A binder for this site on a bacterial four-helix bundle protein faces a mixed chemical problem. The target's helices expose nonpolar side chains among charged and polar ones, and covering the former means also accommodating neighbours that are otherwise in contact with water. All structures and binding effects described here are predicted by computation; none is measured in a laboratory.

Target sequence: MNHKELEVWKRSVDLVMKIYDICSELPKDEKYGLISQMKRATVSIPSNIAEGCARESTKECIRFLDIANGSLSELETQLVIIERLKYSETEALINSEITIIRKMIYKLKEALKRKIR

Starting binder sequence: KPYISIPEIVRVLDVYVPGAEELRPEAEAIRDRIFRDPAERAELDRLAREGDYPSFLALLLRVAARNGHFQN

Predicted starting complex, target first:
């Protein structure tokens, strides 16, 4: 894992801990709904970055980054929903870490695409 | 390499990042399947005892990616 891959991976790991904190604020009746869905989405991001970086194929690495990006978008939507339901204030997280990680994944993908020409 | 699902990773986190002690036997079974080296398994347990959950998760994901394939 190179320096740029490691940086986005570390930020995604830190994001998991922030999502667990947010989930602790949600109503208990969301345990099998929003809580479960958000935990799955947030863990998927660093997991798929790590899987992609372990692959020798550049095309497979891009595929795993696409999966991570999809999970990031799912998580962002869930953060919007929980704010509109008044369960937690999530706008700052969306505008900071979610946005930063999305940009970093985009840059990684663009660099990898140049390798396969 | 065996497949390691995202729900299995969440199961481990739910026990070790406080909240779901009733799932401990299942979480320990998943941990043992991922962590084949006793020294790394002990390090994971130490990080949980010390409350260093960012390092705990980092180690868990790094070893899982090395020893298995993630599956959604």
């Amino acid at each position: 894992m190179n320096h740029k891959e490691l940086e986005v991976w570390k930020r995604s790991v830190d994001l998991v801990m922030k999502i667990y904190d947010i989930c602790s604020e949600l109503p208990k009746d969301e345990k099998y709904g929003l809580i479960s869905q958000m935990k799955r989405a947030t863990v998927s991001i660093p997991s798929n970055i790590a899987e992609g970086c372990a692959r020798e194929s550049t095309k497979e690495c891009i595929r795993f980054l696409d999966i991570a990006n999809g999970s990031l978008s799912e998580l962002e939507t869930q953060l919007v929903i929980i704010e509109r339901l008044k369960y937690s204030e999530t706008e700052a997280l969306i505008n900071s870490e979610i946005t930063i990680i999305r940009k970093m994944i985009y840059k990684l993908k663009e660099a990898l695409k140049r390798k396969i020409r | 390499k065996p497949y390691i699902s995202i729900p299995e990773i969440v199961r481990v986190l739910d026990v070790y990042v406080p909240g779901a002690e009733e799932l401990r036997p299942e979480a320990e079974a998943i941990r043992d399947r991922i962590f084949r080296d006793p020294a790394e398994r002990a390090e994971l347990d130490r990080l949980a005892r010390e409350g260093d959950y960012p390092s705990f998760l980092a180690l868990l994901l790094r070893v899982a990616a090395r020893n298995g394939h993630f599956q959604n």

The 72-residue minibinder meets the target mainly through three segments. In helix 1, I6, I9, V10, L13 and D14 face target Y20, K39, R40, V43 and S44. In helix 4, Y53, L57, A58 and L61 cover target W9, V13, V16, M17 and P46. At the C-terminus, H69, F70 and N72 reach target S44, S47 and E51. Each trial mutates the reference, the best binder so far, which is initially this starting design.

## Trial 1: A65F

A65F underperforms the reference in silico. In helix 4, alanine only grazes target A50, whereas phenylalanine lies against both A50 and S47. The added contact brings no benefit, perhaps because the ring is too bulky this close to the target helix.

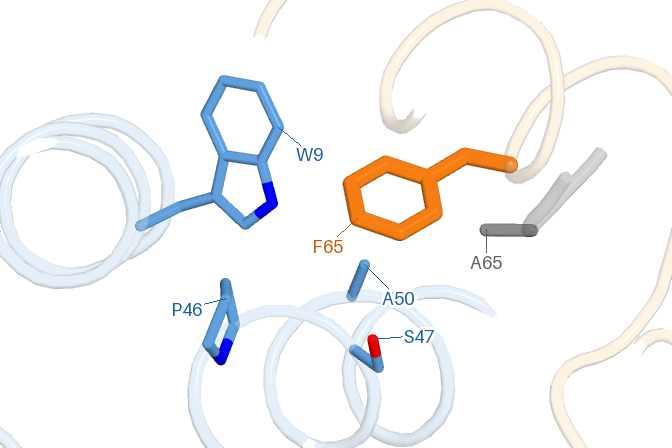
A65F near target W9, P46, S47 and A50, with the old side chain gray, the new one orange and target residues blue. Dashes in these pictures mark polar contacts in a single prediction; the discussion ignores those that don't recur across predictions.

## Trial 2: V10Y

With V10Y, the modelled interface deteriorates. The helix 1 valine rests against target K39 and V43, while the tyrosine cannot be placed reliably. A compact side chain probably suits this spot better than a long aromatic one.

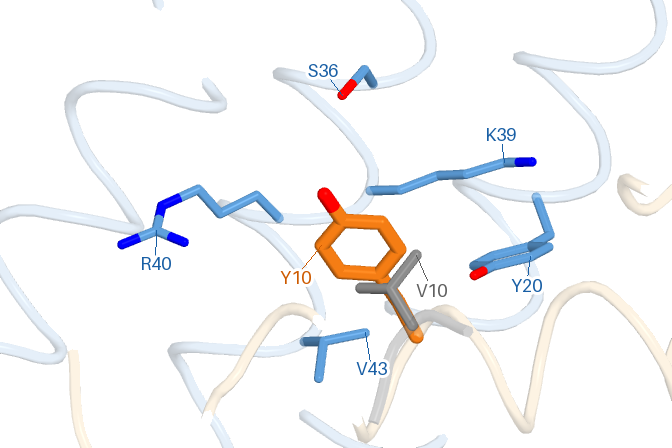
V10Y with target Y20, S36, K39, R40 and V43.

## Trial 3: V10E/F70K

V10E/F70K is far inferior by the score. In the reference, binder V10 contacts target K39 and V43, and F70, in strand 2, covers target S47 and makes a backbone hydrogen bond to E51. Neither replacement has a dependable modelled position. Putting charges at two packing sites may be costly, but their effects cannot be separated here.

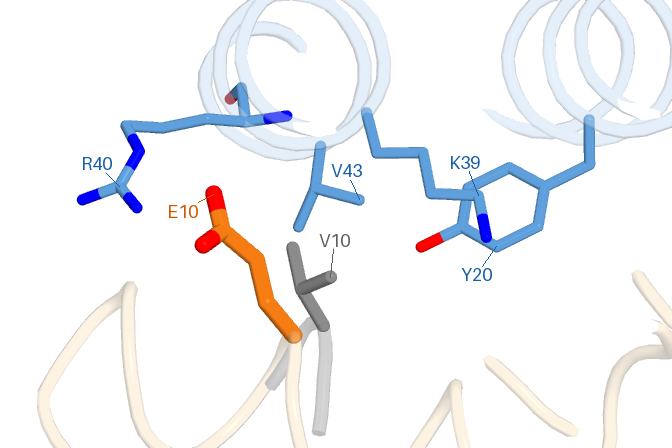
V10E beside target Y20, K39, R40 and V43.

## Trial 4: I6N/V17I

The pair I6N/V17I underperforms by a wide margin in silico. Binder I6 lies across target R40, V43 and S44, and loop residue V17 touches target M17. The new contacts are uncertain. Losing the hydrophobic side chain at position 6 seems the likelier cause, although the more conservative V17I is not tested alone.

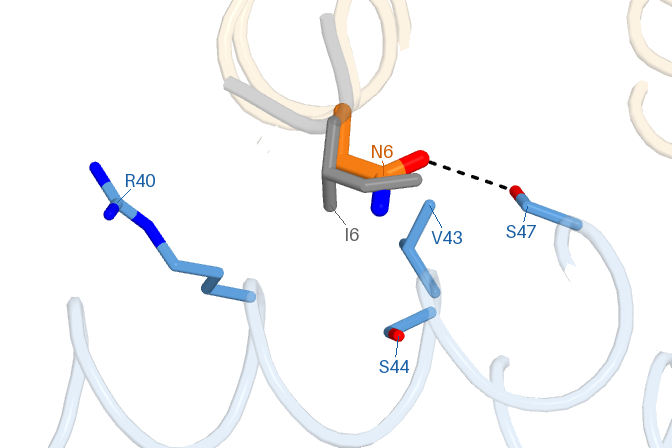
I6N among target R40, V43, S44 and S47.

## Trial 5: I6T/Y53H

I6T/Y53H is inferior to the reference by the score. Threonine keeps isoleucine's contacts with target R40, V43 and S44, but histidine only brushes target M17, against which the helix 4 tyrosine rests. Both mutations reduce nonpolar surface, so either could be responsible.

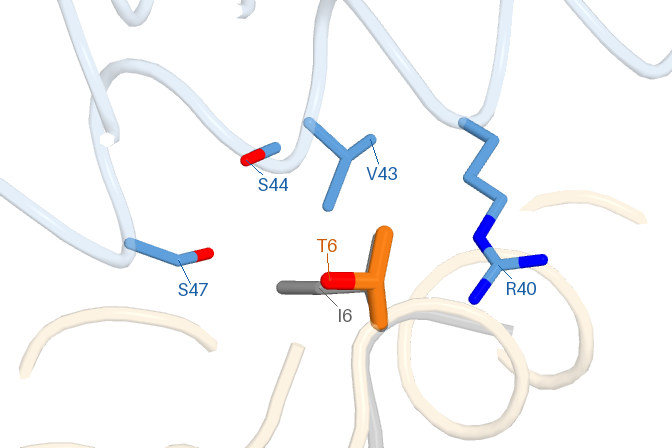
I6T facing target R40, V43, S44 and S47.

## Trial 6: A65M/N72Y

The modelled interface deteriorates with A65M/N72Y. Methionine makes fuller contact with target A50 than alanine does. At the binder's last residue, tyrosine gives up asparagine's hydrogen bond to target S44 and leans on N48 and I67 instead. The extra packing may not repay that loss, though bulk at position 65 could also contribute, as in trial 1.

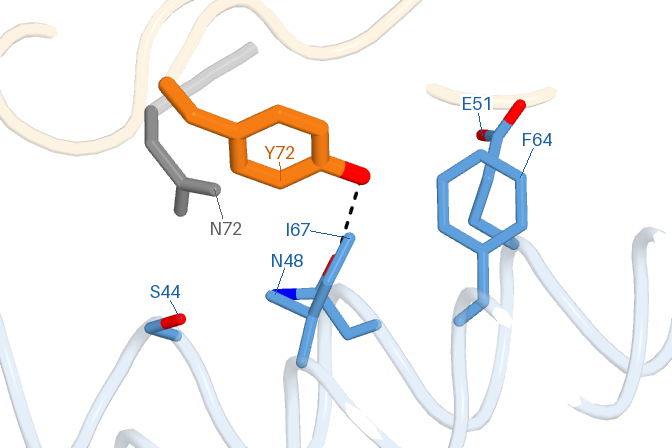
N72Y with target S44, N48, E51, F64 and I67.

## Trial 7: D14Y

D14Y underperforms severely in silico. The helix 1 aspartate forms a hydrogen bond with target Y20 and a salt bridge with K39; where tyrosine would sit is unresolved. A neutral ring cannot supply the charge pairing, which suggests that the small carboxylate is an important anchor.

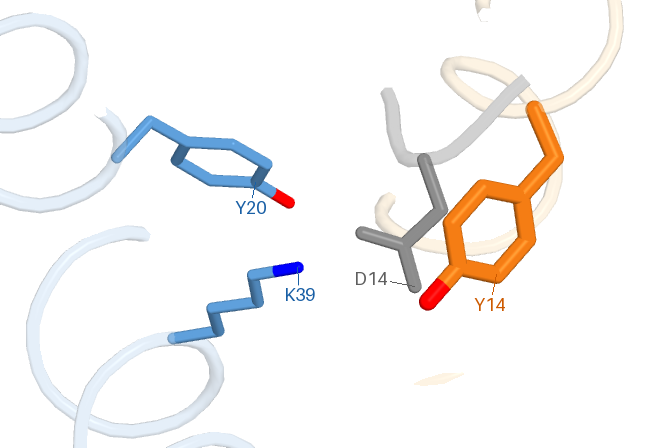
D14Y, laid onto the reference's pose, with target Y20 and K39.

## Trial 8: I6W/L13M

With I6W/L13M, the modelled interface deteriorates sharply. In the reference, I6 meets target R40, V43 and S44, and L13 sits against target Y20. The prediction locates neither new side chain with confidence. Tryptophan may be too large for this face of helix 1, but the more flexible methionine could share the blame.

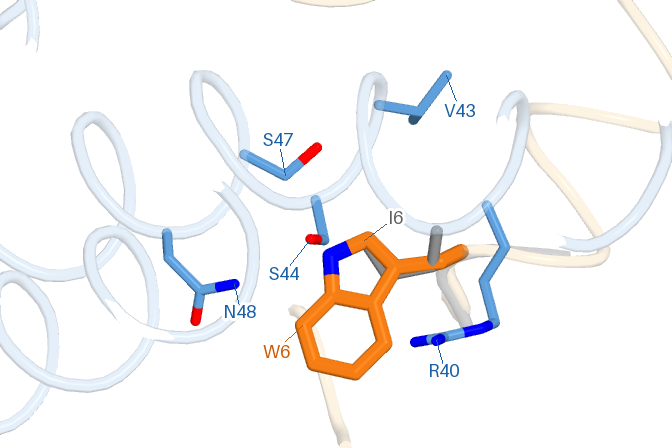
I6W near target R40, V43, S44, S47 and N48.

## Trial 9: H69K/N72M

By the score, H69K/N72M is greatly inferior. It replaces two hydrogen-bonding residues, H69, which pairs with target E51, and N72, which pairs with target S44, and no trustworthy arrangement emerges. Lysine could in principle attract the glutamate, but charge alone apparently cannot make up for the two original interactions.

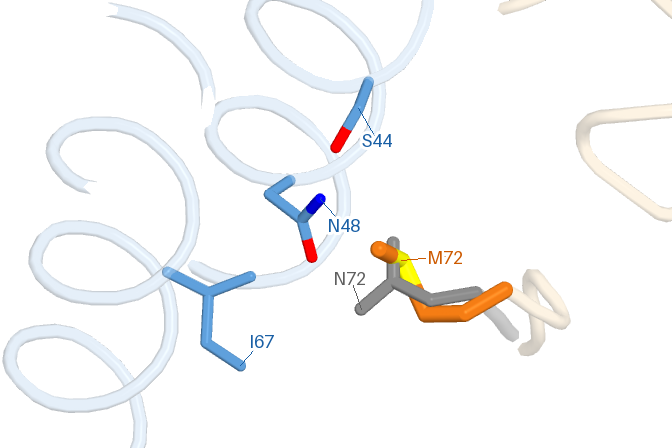
N72M beside target S44, N48 and I67.

## Trial 10: N72W

N72W underperforms in silico. Tryptophan spreads over target N48, F64 and I67, and the hydrogen bond to S44 disappears. As a single mutation, it suggests more directly that the small polar terminus is worth more than a reach toward these hydrophobic residues.

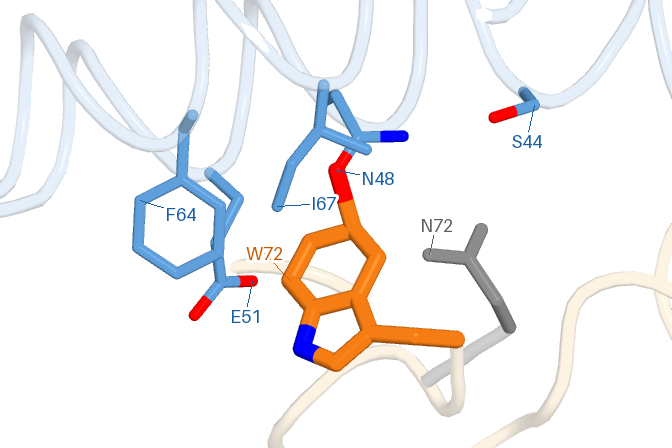
N72W among target S44, N48, E51, F64 and I67.

## Trial 11: L61Y

L61Y proves inferior by the score. The helix 4 leucine contacts target P46; tyrosine keeps that contact, adds W9 and S47, and hydrogen-bonds to S47. Elsewhere, binder E22 gains a salt bridge with target K31, and binder H69 settles against target E51. These gains do not explain the result.

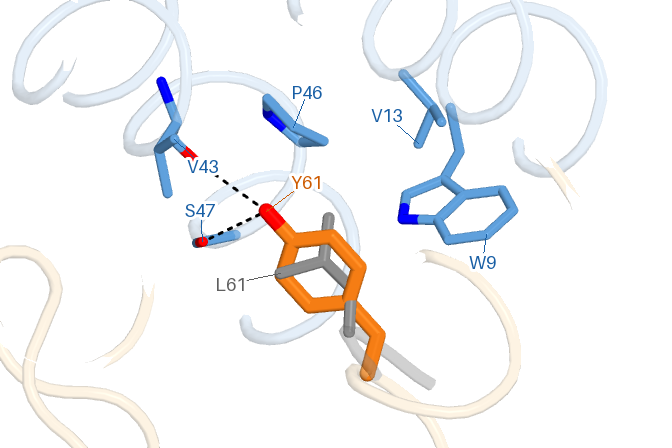
L61Y with target W9, V13, V43, P46 and S47.

## Trial 12: F70S

F70S makes the modelled interface deteriorate greatly. Phenylalanine covers target S47 while its backbone bonds to E51, and serine's placement is uncertain. Since serine has the same backbone groups, the ring is probably what matters, perhaps by holding the strand in place. That would also fit the result with F70K in trial 3.

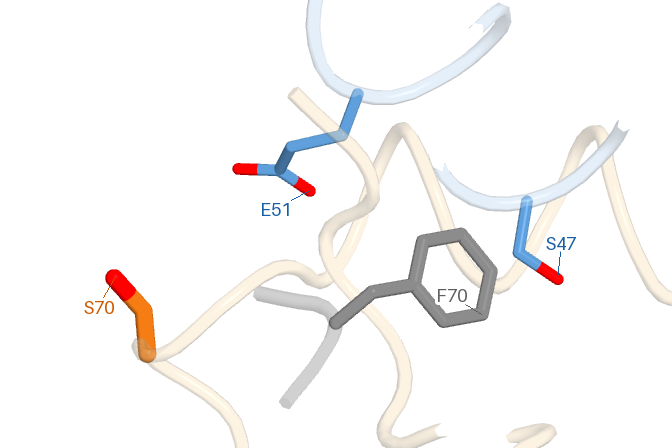
F70S, laid onto the reference's pose, with target S47 and E51.

## Trial 13: P7D/P54A

P7D/P54A outperforms the reference in silico. In helix 1, P7 has no consistent target contact, whereas aspartate forms a salt bridge with target R40. In helix 4, position 54 only skims target V13, D14 and M17, as either proline or alanine. The new charge pair is a plausible cause, but removing prolines may also help the helices, and neither mutation is tested alone. Both are carried forward in the new reference.

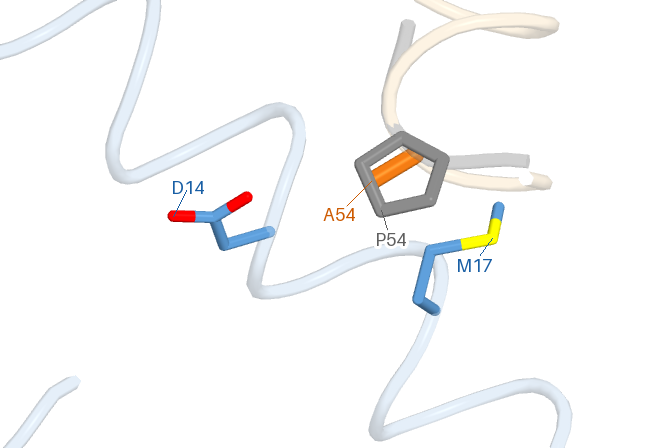
P54A near target D14 and M17.

## Trial 14: N72Y

Added to this reference, N72Y is far inferior by the score. The asparagine now hydrogen-bonds to both target S44 and N48, and tyrosine exchanges those bonds for contact with F64 and I67. Binder V17 also loses a contact with target Y20. Every variant replacing N72 fares worse, consistent with a preference for its polar interactions.

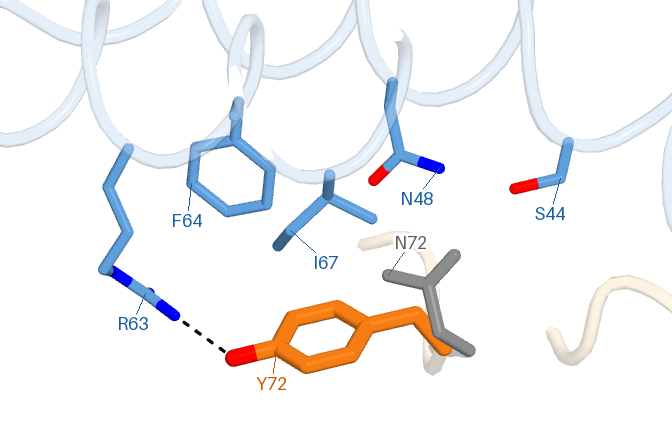
N72Y facing target S44, N48, R63, F64 and I67.

## Trial 15: R62M

With R62M, the modelled interface improves. The helix 4 arginine has no stable partner on the target, while methionine lies against target W9, which binder A58 also touches. A flexible, sulfur-containing side chain likely suits the indole ring. Binder V17 again loses target Y20, so that loss alone is unlikely to explain trial 14. R62M joins the reference.

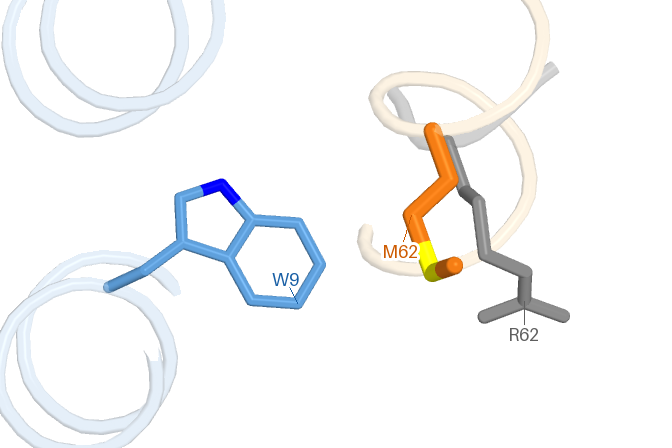
R62M beside target W9.

## Trial 16: A20D

A20D is superior to the reference by the score. The loop alanine makes no lasting target contact, but aspartate forms a salt bridge with target K31. It probably helps by adding a complementary charge outside the main packing surface. The mutation is kept.

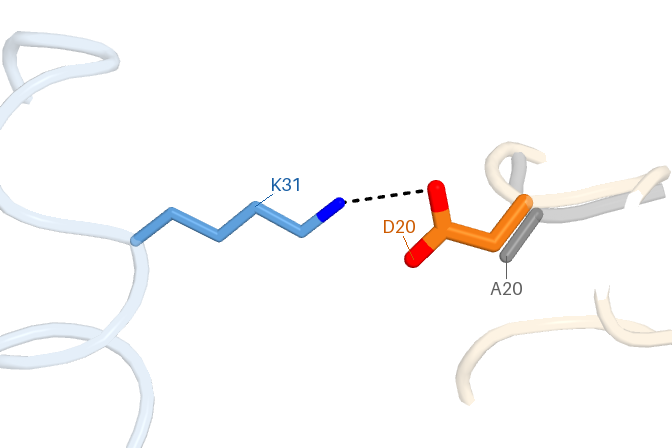
A20D with target K31.

## The final design

The best design overall carries P7D/A20D/P54A/R62M. It far outperforms the starting binder in silico, and its interface is predicted with confidence.

Final binder sequence: KPYISIDEIVRVLDVYVPGDEELRPEAEAIRDRIFRDPAERAELDRLAREGDYASFLALLLMVAARNGHFQN

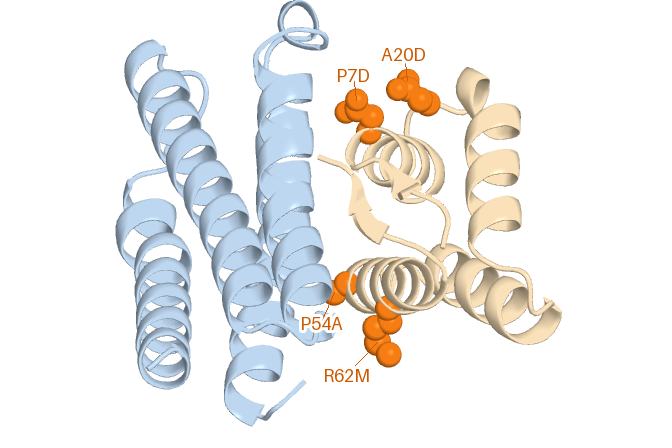
The final complex, with the target pale blue, the binder pale orange and the side chains of P7D/A20D/P54A/R62M as orange spheres.

## What this target wants

The predictions favor aliphatic side chains along both contacting helices. Binder I6, I9 and V10 gather around target V43, and L13 meets target Y20. Binder L57 covers target V13, V16 and M17, L61 meets target P46, and A58 and M62 share target W9.

Around this surface, they favor acidic residues facing the target's basic ones: binder D14 with target K39 and its hydrogen-bond partner Y20, D20 with target K31, and D7 with target R40, though D7 is tested only alongside P54A. At the C-terminus, the preferred arrangement is an aromatic F70 over target S47, H69 bonded to target E51, and a small amide at position 72 for target S44 and N48.

The predictions disfavor large aromatics at binder positions 10, 14, 61, 65 and 72, as well as removal of the F70 ring. Polar or oversized replacements for I6 also look unfavorable, though only paired mutations support this. Above all, they favor keeping the established contacts and giving idle positions a chemically matched partner on the target.